The target was the bacterial urease accessory protein UreE.

Target sequence: MVILTTRAEPGSSDARSLIDLSMTAEQREKARQLVEMADGHTLRLHLPRGSVLRPGDVLLSDTGEPVARIRAEPEPVYTLRADDPFALLRAAYHLGNRHVAMELAPDYLRIKPDHVLAHLIGHLGGLRIIDESAAFVPEKGAYMAHHYAH

Starting binder sequence: MSLFERIREVLRRRGLTLEEIKRLARRFAKKYGLEVLEGRKAVALYVEGLWLVSTKEGRREIFEEKRDAEAALR

This is the structural model for those sequences.
Amino acid sequence: MVILTTRAEPGSSDARSLIDLSMTAEQREKARQLVEMADGHTLRLHLPRGSVLRPGDVLLSDTGEPVARIRAEPEPVYTLRADDPFALLRAAYHLGNRHVAMELAPDYLRIKPDHVLAHLIGHLGGLRIIDESAAFVPEKGAYMAHHYAH
Amino acid sequence: MSLFERIREVLRRRGLTLEEIKRLARRFAKKYGLEVLEGRKAVALYVEGLWLVSTKEGRREIFEEKRDAEAALR
């Protein structure tokens, strides 16, 4: 069984016969797991605890060989768009205040579907909720327990 | 799973034609007593305080306000 223990440094990859691992955001949070591929082979992920895999990461075996590249598996999301950029900024503030895992982009936000949050977003006004399948890459800090000292 | 999420999952299935989506939406509306609005290219259901607007092209939008759902039907 192949064991993947580290990430390649950016720009150093030998991209020959890499296996694509298509993973949802939740799956990418599991630094230590068994992953079964479509052909029936399994890979063992054994990265440092607390590692969060990002799309584009190249994983190395315990012998240092590049083996796999992480892809974002399309998954159900709400994509938020607005004509007024301030509406997105306000939404990011209110969703962030509720500790919502959220993908940030200059012209959209993404969250996991949640009908309670859809009501909140509707009350803010000026936002369109698009219910679609897409890559979900939430902002890294959304998972951390770096909250304010009280 | 909430009723909204169950209906959403059914209506987002791939390969449904607009007429199939409308037929399913009408069935949900009748079964659960939901308000339904139909346009030429879309159908909207009011479920648990939200308008779920579905089109053939797989574009789905969610609105809280009826007038926004009506605009999306045009």

Every structure and binding outcome described here was predicted by computation, and none was measured.

Design 1 introduced E48Q into a loop of the starting binder, which served as the template. The template had no reliably modelled position on UreE, so E48 had no identifiable partner. Predicted binding was essentially unchanged. Q48 formed a backbone hydrogen bond to target H119, a contact that did not call for a glutamine side chain, and the substitution was not retained.

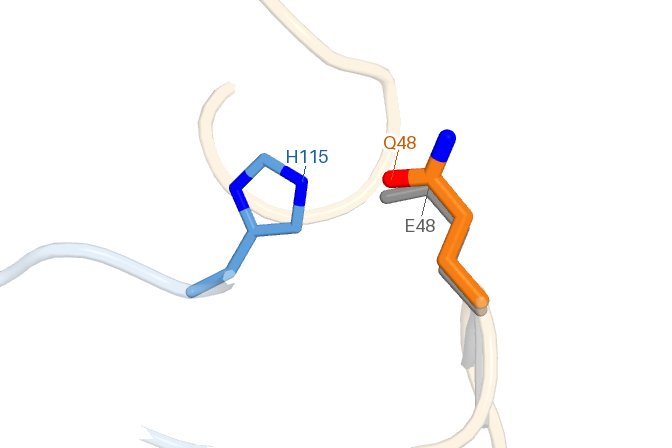
E48Q is shown near target H115, with the old side chain in gray, the new one in orange and target residues in blue. Only one of the repeated predictions is pictured each time, with dashes for its possible hydrogen bonds; the text follows the consensus of the predictions, so the two can differ.

Design 2 combined R12E+I62T+E64A, in the first helix, the fourth strand and the following loop, none of which had defined contacts. The combination was predicted to weaken binding, and the binder still lacked a dependable placement. A charge had been reversed, a hydrophobic side chain shortened and a carboxylate removed, but their effects could not be separated.

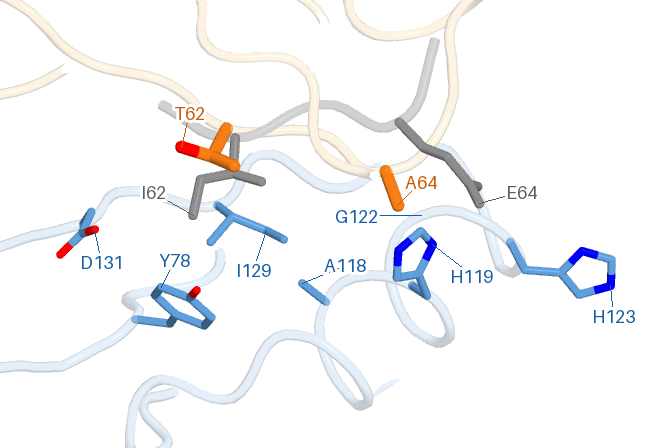
I62T+E64A is shown with target Y78, A118, H119, G122, H123, I129 and D131.

Design 3 made the substitution L50I in the third strand, where the leucine had no established target partner. Predicted binding was weaker. Isoleucine preserves size and hydrophobicity while moving the branch closer to the backbone, so shape may have mattered, although no trustworthy complex emerged to show how.

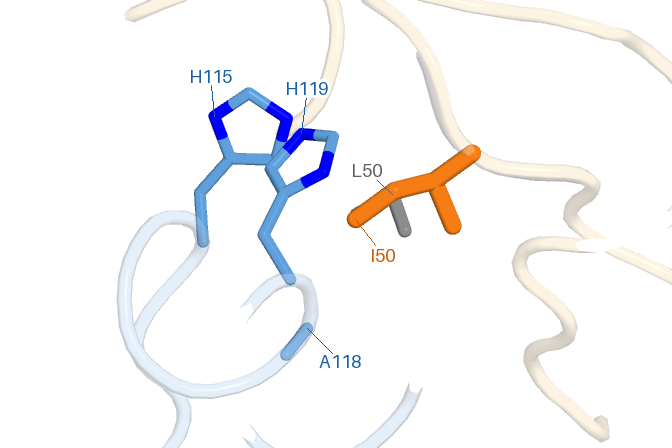
L50I is shown beside target H115, A118 and H119.

Design 4 replaced the same leucine, its contacts still unknown, with flexible, unbranched methionine (L50M). This was predicted to impair binding, and the binder's placement remained uncertain. Together with design 3, the result suggested that hydrophobicity alone was insufficient at position 50 and that the shape of leucine suited it better.

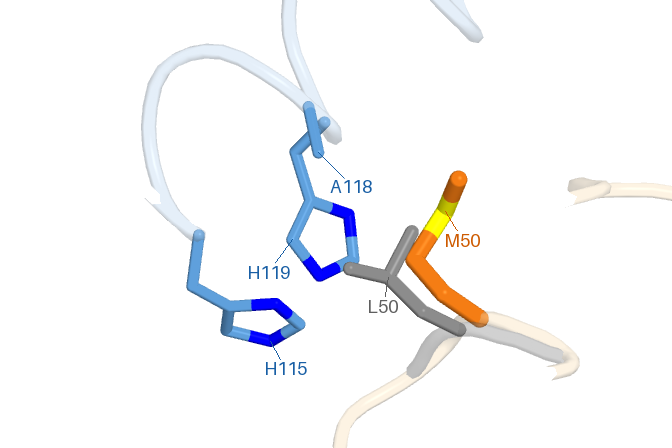
L50M is shown beside target H115, A118 and H119.

Design 5 carried R8H+L50Q+E61Y, altering the first helix and the third and fourth strands at residues without assignable contacts. Predicted binding was weaker than for the template, and no convincing interface appeared. A polar glutamine in place of L50 was a plausible liability, given the earlier sensitivity of that position, but either accompanying substitution could have contributed.

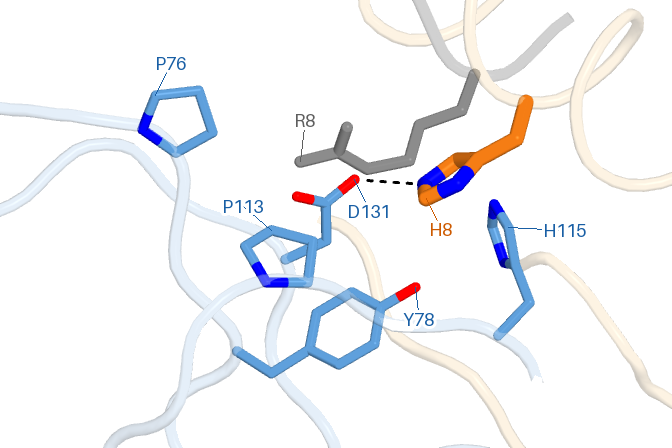
R8H is shown with target P76, Y78, P113, H115 and D131.

Design 6 placed two leucines at the start of the first helix with F4L+E5L. Neither original residue had a known partner on UreE. The pair was predicted to weaken binding. With the complex still poorly defined, the loss of the aromatic ring could not be distinguished from the loss of the negative charge.

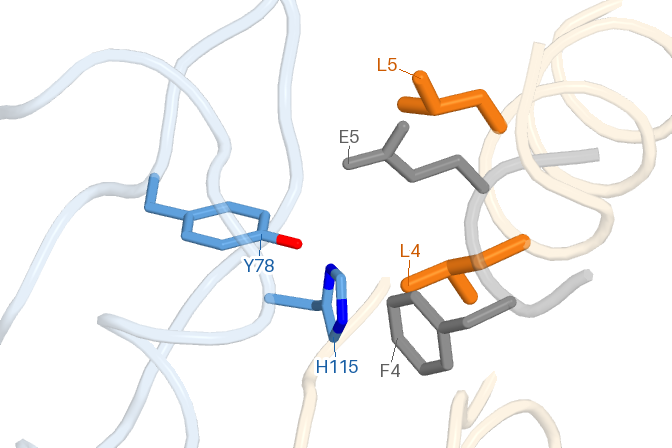
F4L+E5L is shown near target Y78 and H115.

Design 7 introduced R60H into the fourth strand, replacing an arginine whose contacts were undetermined. Predicted binding stayed about the same. The backbone of H60 hydrogen-bonded to that of target D131, as occurs when two strands pair, but many side chains could support such a bond. The starting binder remained the template.

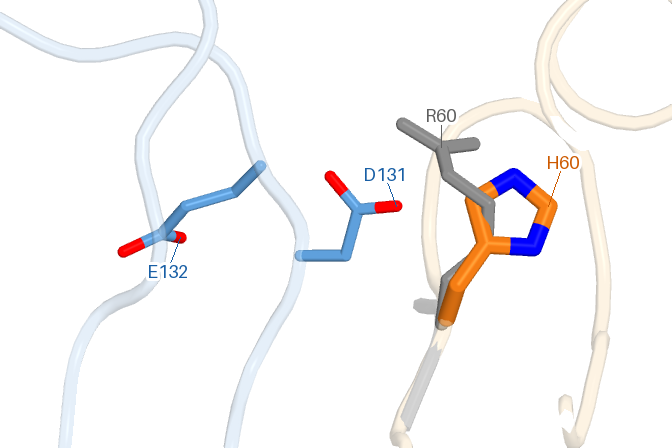
R60H is shown next to target D131 and E132.

Design 8 put a negative charge on the same strand with I62E, where the isoleucine had no resolved contacts. The substitution was predicted to impair binding and yielded no reliable arrangement of the two proteins. Both substitutions tried here, threonine and glutamate, were more polar than isoleucine, which hinted that the position needed a hydrophobic side chain.

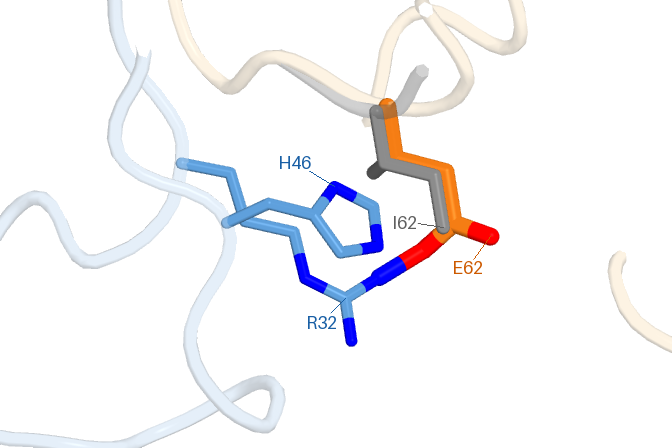
I62E is shown near target R32 and H46, with the old binder superimposed on the new pose.

Design 9 made the substitution R8Q in the first helix, exchanging an arginine with no defined partner for a shorter, neutral residue. It was predicted to strengthen binding greatly. The binder now had a well-defined position, in which Q8 packed against target Y78 and hydrogen-bonded to both Y78 and D131. An amide can donate and accept hydrogen bonds, and glutamine probably had the right reach to link these residues where arginine was too long. Histidine had not had this effect in design 5, although it was never tested alone. Design 9 became the template.

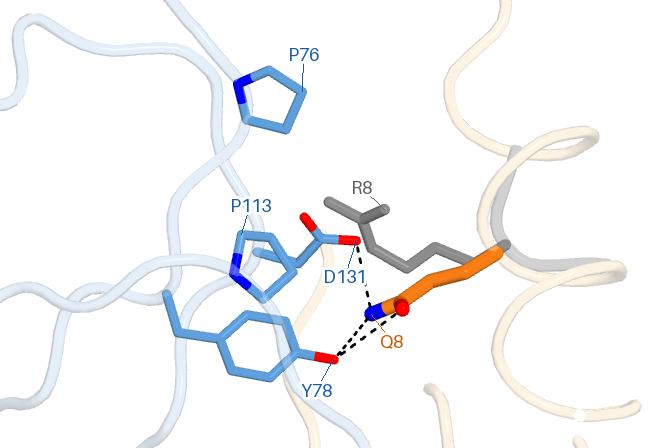
R8Q is shown with target P76, Y78, P113 and D131.

Design 10 combined V47A+E61T+E64D. In the template, V47 on the second strand grazed target H115, and E61 formed a salt bridge with target R128. E64 lay against target G122 and H123 and hydrogen-bonded to H123, including its backbone. Predicted binding was much weaker, and the binder could no longer be placed with confidence. Threonine could not preserve the salt bridge, aspartate had less reach, and alanine may have loosened the binder's own packing. Any of these could have been responsible.

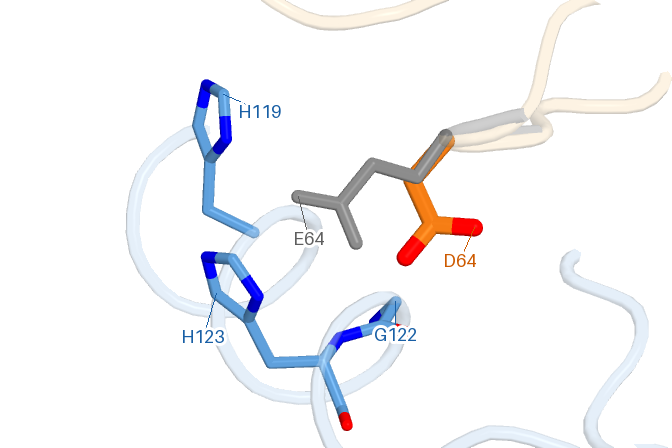
E64D is shown near target H119, G122 and H123, with the variant superimposed on the earlier design's pose.

Design 11 shortened an acidic side chain in the first helix with E5D. E5 had packed against target H115 and hydrogen-bonded to its backbone. The substitution was predicted to improve binding. D5 made only glancing contact with H115, so the contacts did not explain the gain, though they suggested that the glutamate's hydrogen bond was dispensable. This design became the template.

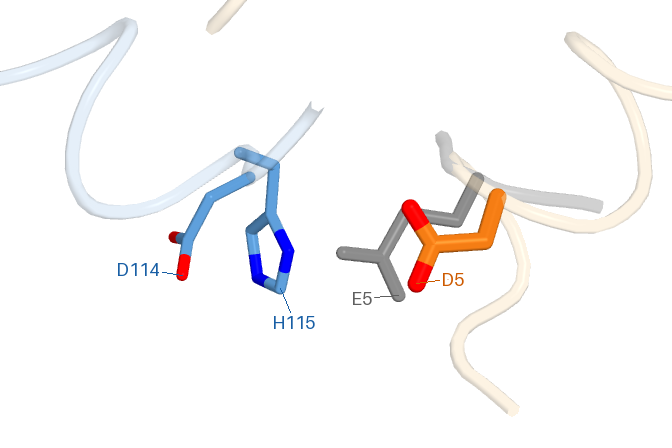
E5D is shown beside target D114 and H115.

Design 12 introduced R59K+E65D+E70L. R59, on the fourth strand, sat close to the like charge of target R128, whereas E65 in a loop and E70 in the third helix had no persistent contact with UreE. Predicted binding was stronger. K59 remained near R128, and D65 and L70 made no lasting target contacts. Lysine may have accommodated the repulsion more easily, or leucine may have stabilized its helix, but neither effect was isolated. All three substitutions entered the template.

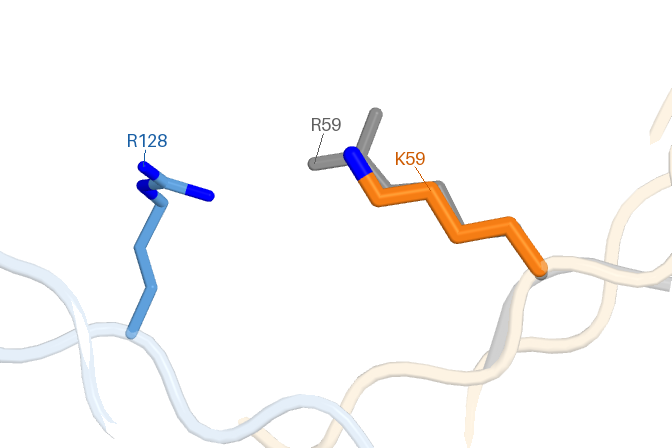
R59K is shown next to target R128.

Design 13 exchanged one basic residue for another with R27K, at a site in the second helix that did not steadily touch the target. Predicted binding changed little. K27 likewise stayed clear of UreE, as expected for a conservative substitution away from the interface, and the template kept its arginine.

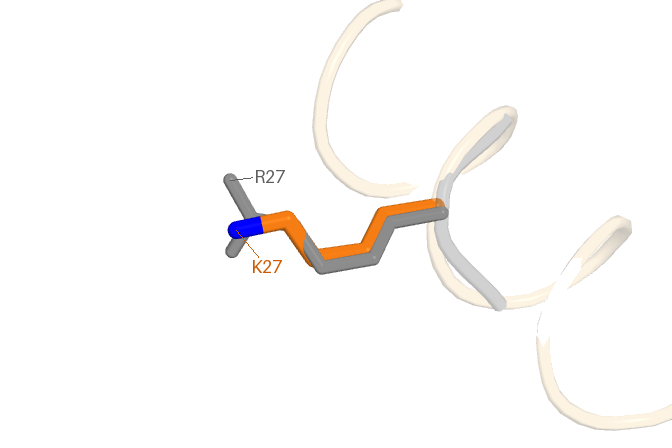
R27K is shown with no target residue close enough to be drawn.

Design 14 paired L11F+E64N. L11, in the first helix, had no consistent target contact, while E64 rested on target G122 and hydrogen-bonded to the backbone of H123. The pair was predicted to strengthen binding. N64 kept the packing on G122 and hydrogen-bonded to that residue's backbone instead, while F11 formed no stable contact with UreE. Unlike the alanine and aspartate tried earlier, asparagine can donate a side-chain hydrogen bond to an exposed carbonyl, which may have suited this end of the target helix. Phenylalanine might equally have helped through packing within the binder. Both substitutions were carried into the template.

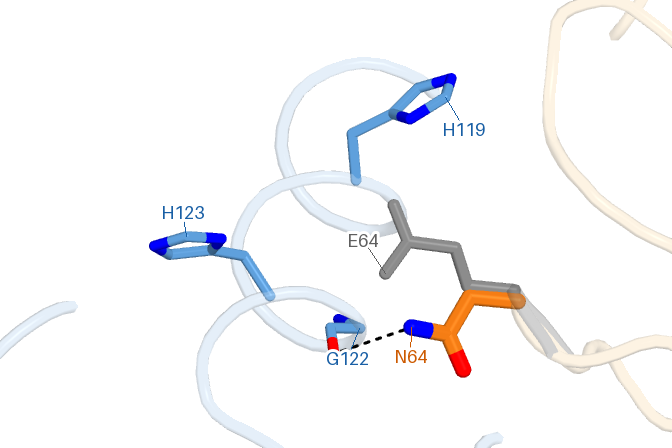
E64N is shown with target H119, G122 and H123.

Design 15 combined E48K+R60K+I62L. E48 made a backbone hydrogen bond to target H119. R60 paired its backbone with that of target D131, packed against it, and added a salt bridge and a further hydrogen bond to its backbone. I62 packed on target Y78 and I129 and was joined to I129 backbone to backbone. The combination was predicted to impair binding. K48 and L62 preserved their predecessors' contacts, but K60 retained only the backbone pairing and packing. Elsewhere, binder L50 gained contact with target H115, and N64 lost its hydrogen bond to G122. The missing salt bridge was a possible cause, although R60H had been neutral in the poorly placed starting binder and the other substitutions could not be excluded.

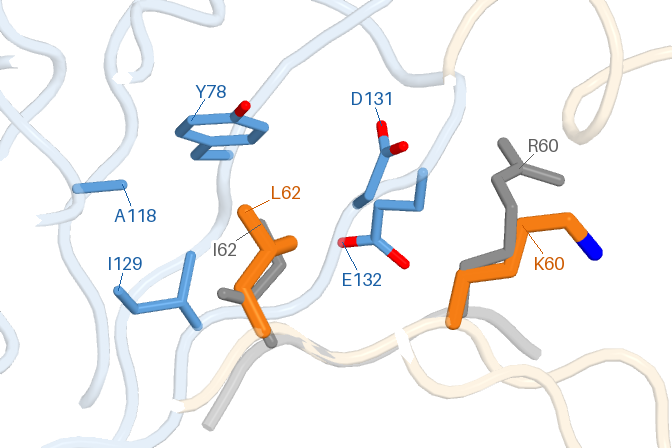
R60K+I62L is shown with target Y78, A118, I129, D131 and E132.

Design 16 made the substitution R12H in the first helix. R12 had packed against target P76 and P113 and formed a salt bridge with D131. Predicted binding was far weaker. H12 touched and hydrogen-bonded to D131, but the salt bridge and the proline contacts were gone. Although binder R14 gained a hydrogen bond to the D131 backbone, R60 lost its salt bridge and additional hydrogen bond to D131, and N64 lost its bond to G122. Histidine, short and mostly uncharged, apparently could not replace either the reach or the charge of arginine, and the disturbance spread across the interface. The weaker prediction for design 2, which contained R12E, was consistent with this reading.

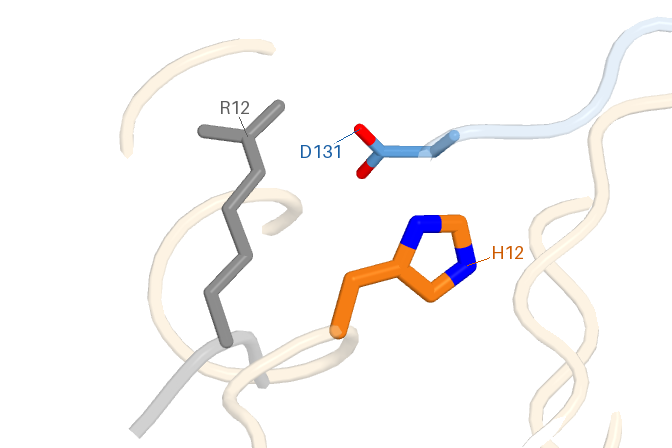
R12H is shown near target D131, with the old binder superimposed on the new pose.

The best design overall was design 14, which carried E5D+R8Q+L11F+R59K+E64N+E65D+E70L. It had a confidently modelled interface, and its predicted binding was far stronger than that of the starting binder.

Final binder sequence: MSLFDRIQEVFRRRGLTLEEIKRLARRFAKKYGLEVLEGRKAVALYVEGLWLVSTKEGKREIFNDKRDALAALR

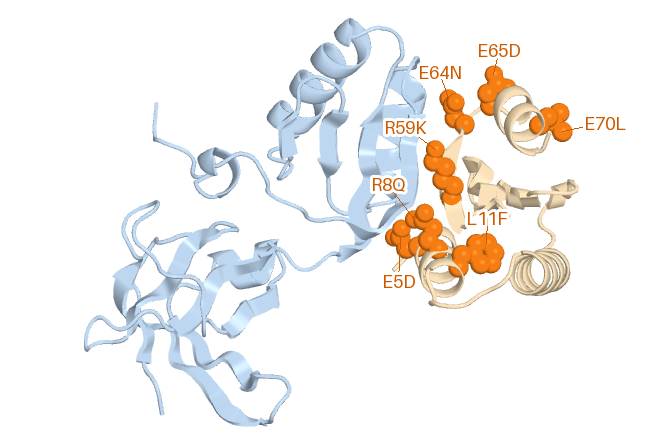
The final complex is shown with UreE in pale blue, the binder in pale orange and the side chains that differ from the start as orange spheres.

The predictions favored a binder that engaged target D131 from both a helix and a strand. On the first helix, the clearest preferences were for glutamine at position 8, linking target Y78 and D131, and arginine at position 12, lying across P76 and P113 while neutralizing D131. On the fourth strand, the backbones of positions 60 and 62 paired with target D131 and I129. Less direct evidence favored arginine at 60 for its salt bridge to D131, glutamate at 61 opposite R128, and a hydrophobic isoleucine at 62 against Y78 and I129.

Along the neighboring target helix, the favored design placed F4 against H115, L50 against A118 and H119, the backbone of residue 48 at H119, and the amide of N64 at G122. Aspartate was preferred to glutamate at position 5, for reasons the contacts left open. The predictions argued against returning to arginine at 8, shortening or neutralizing R12, putting a negative charge at 62, or replacing L50 even with a similar hydrophobic residue, although those last two lessons came from a binder whose placement was still uncertain.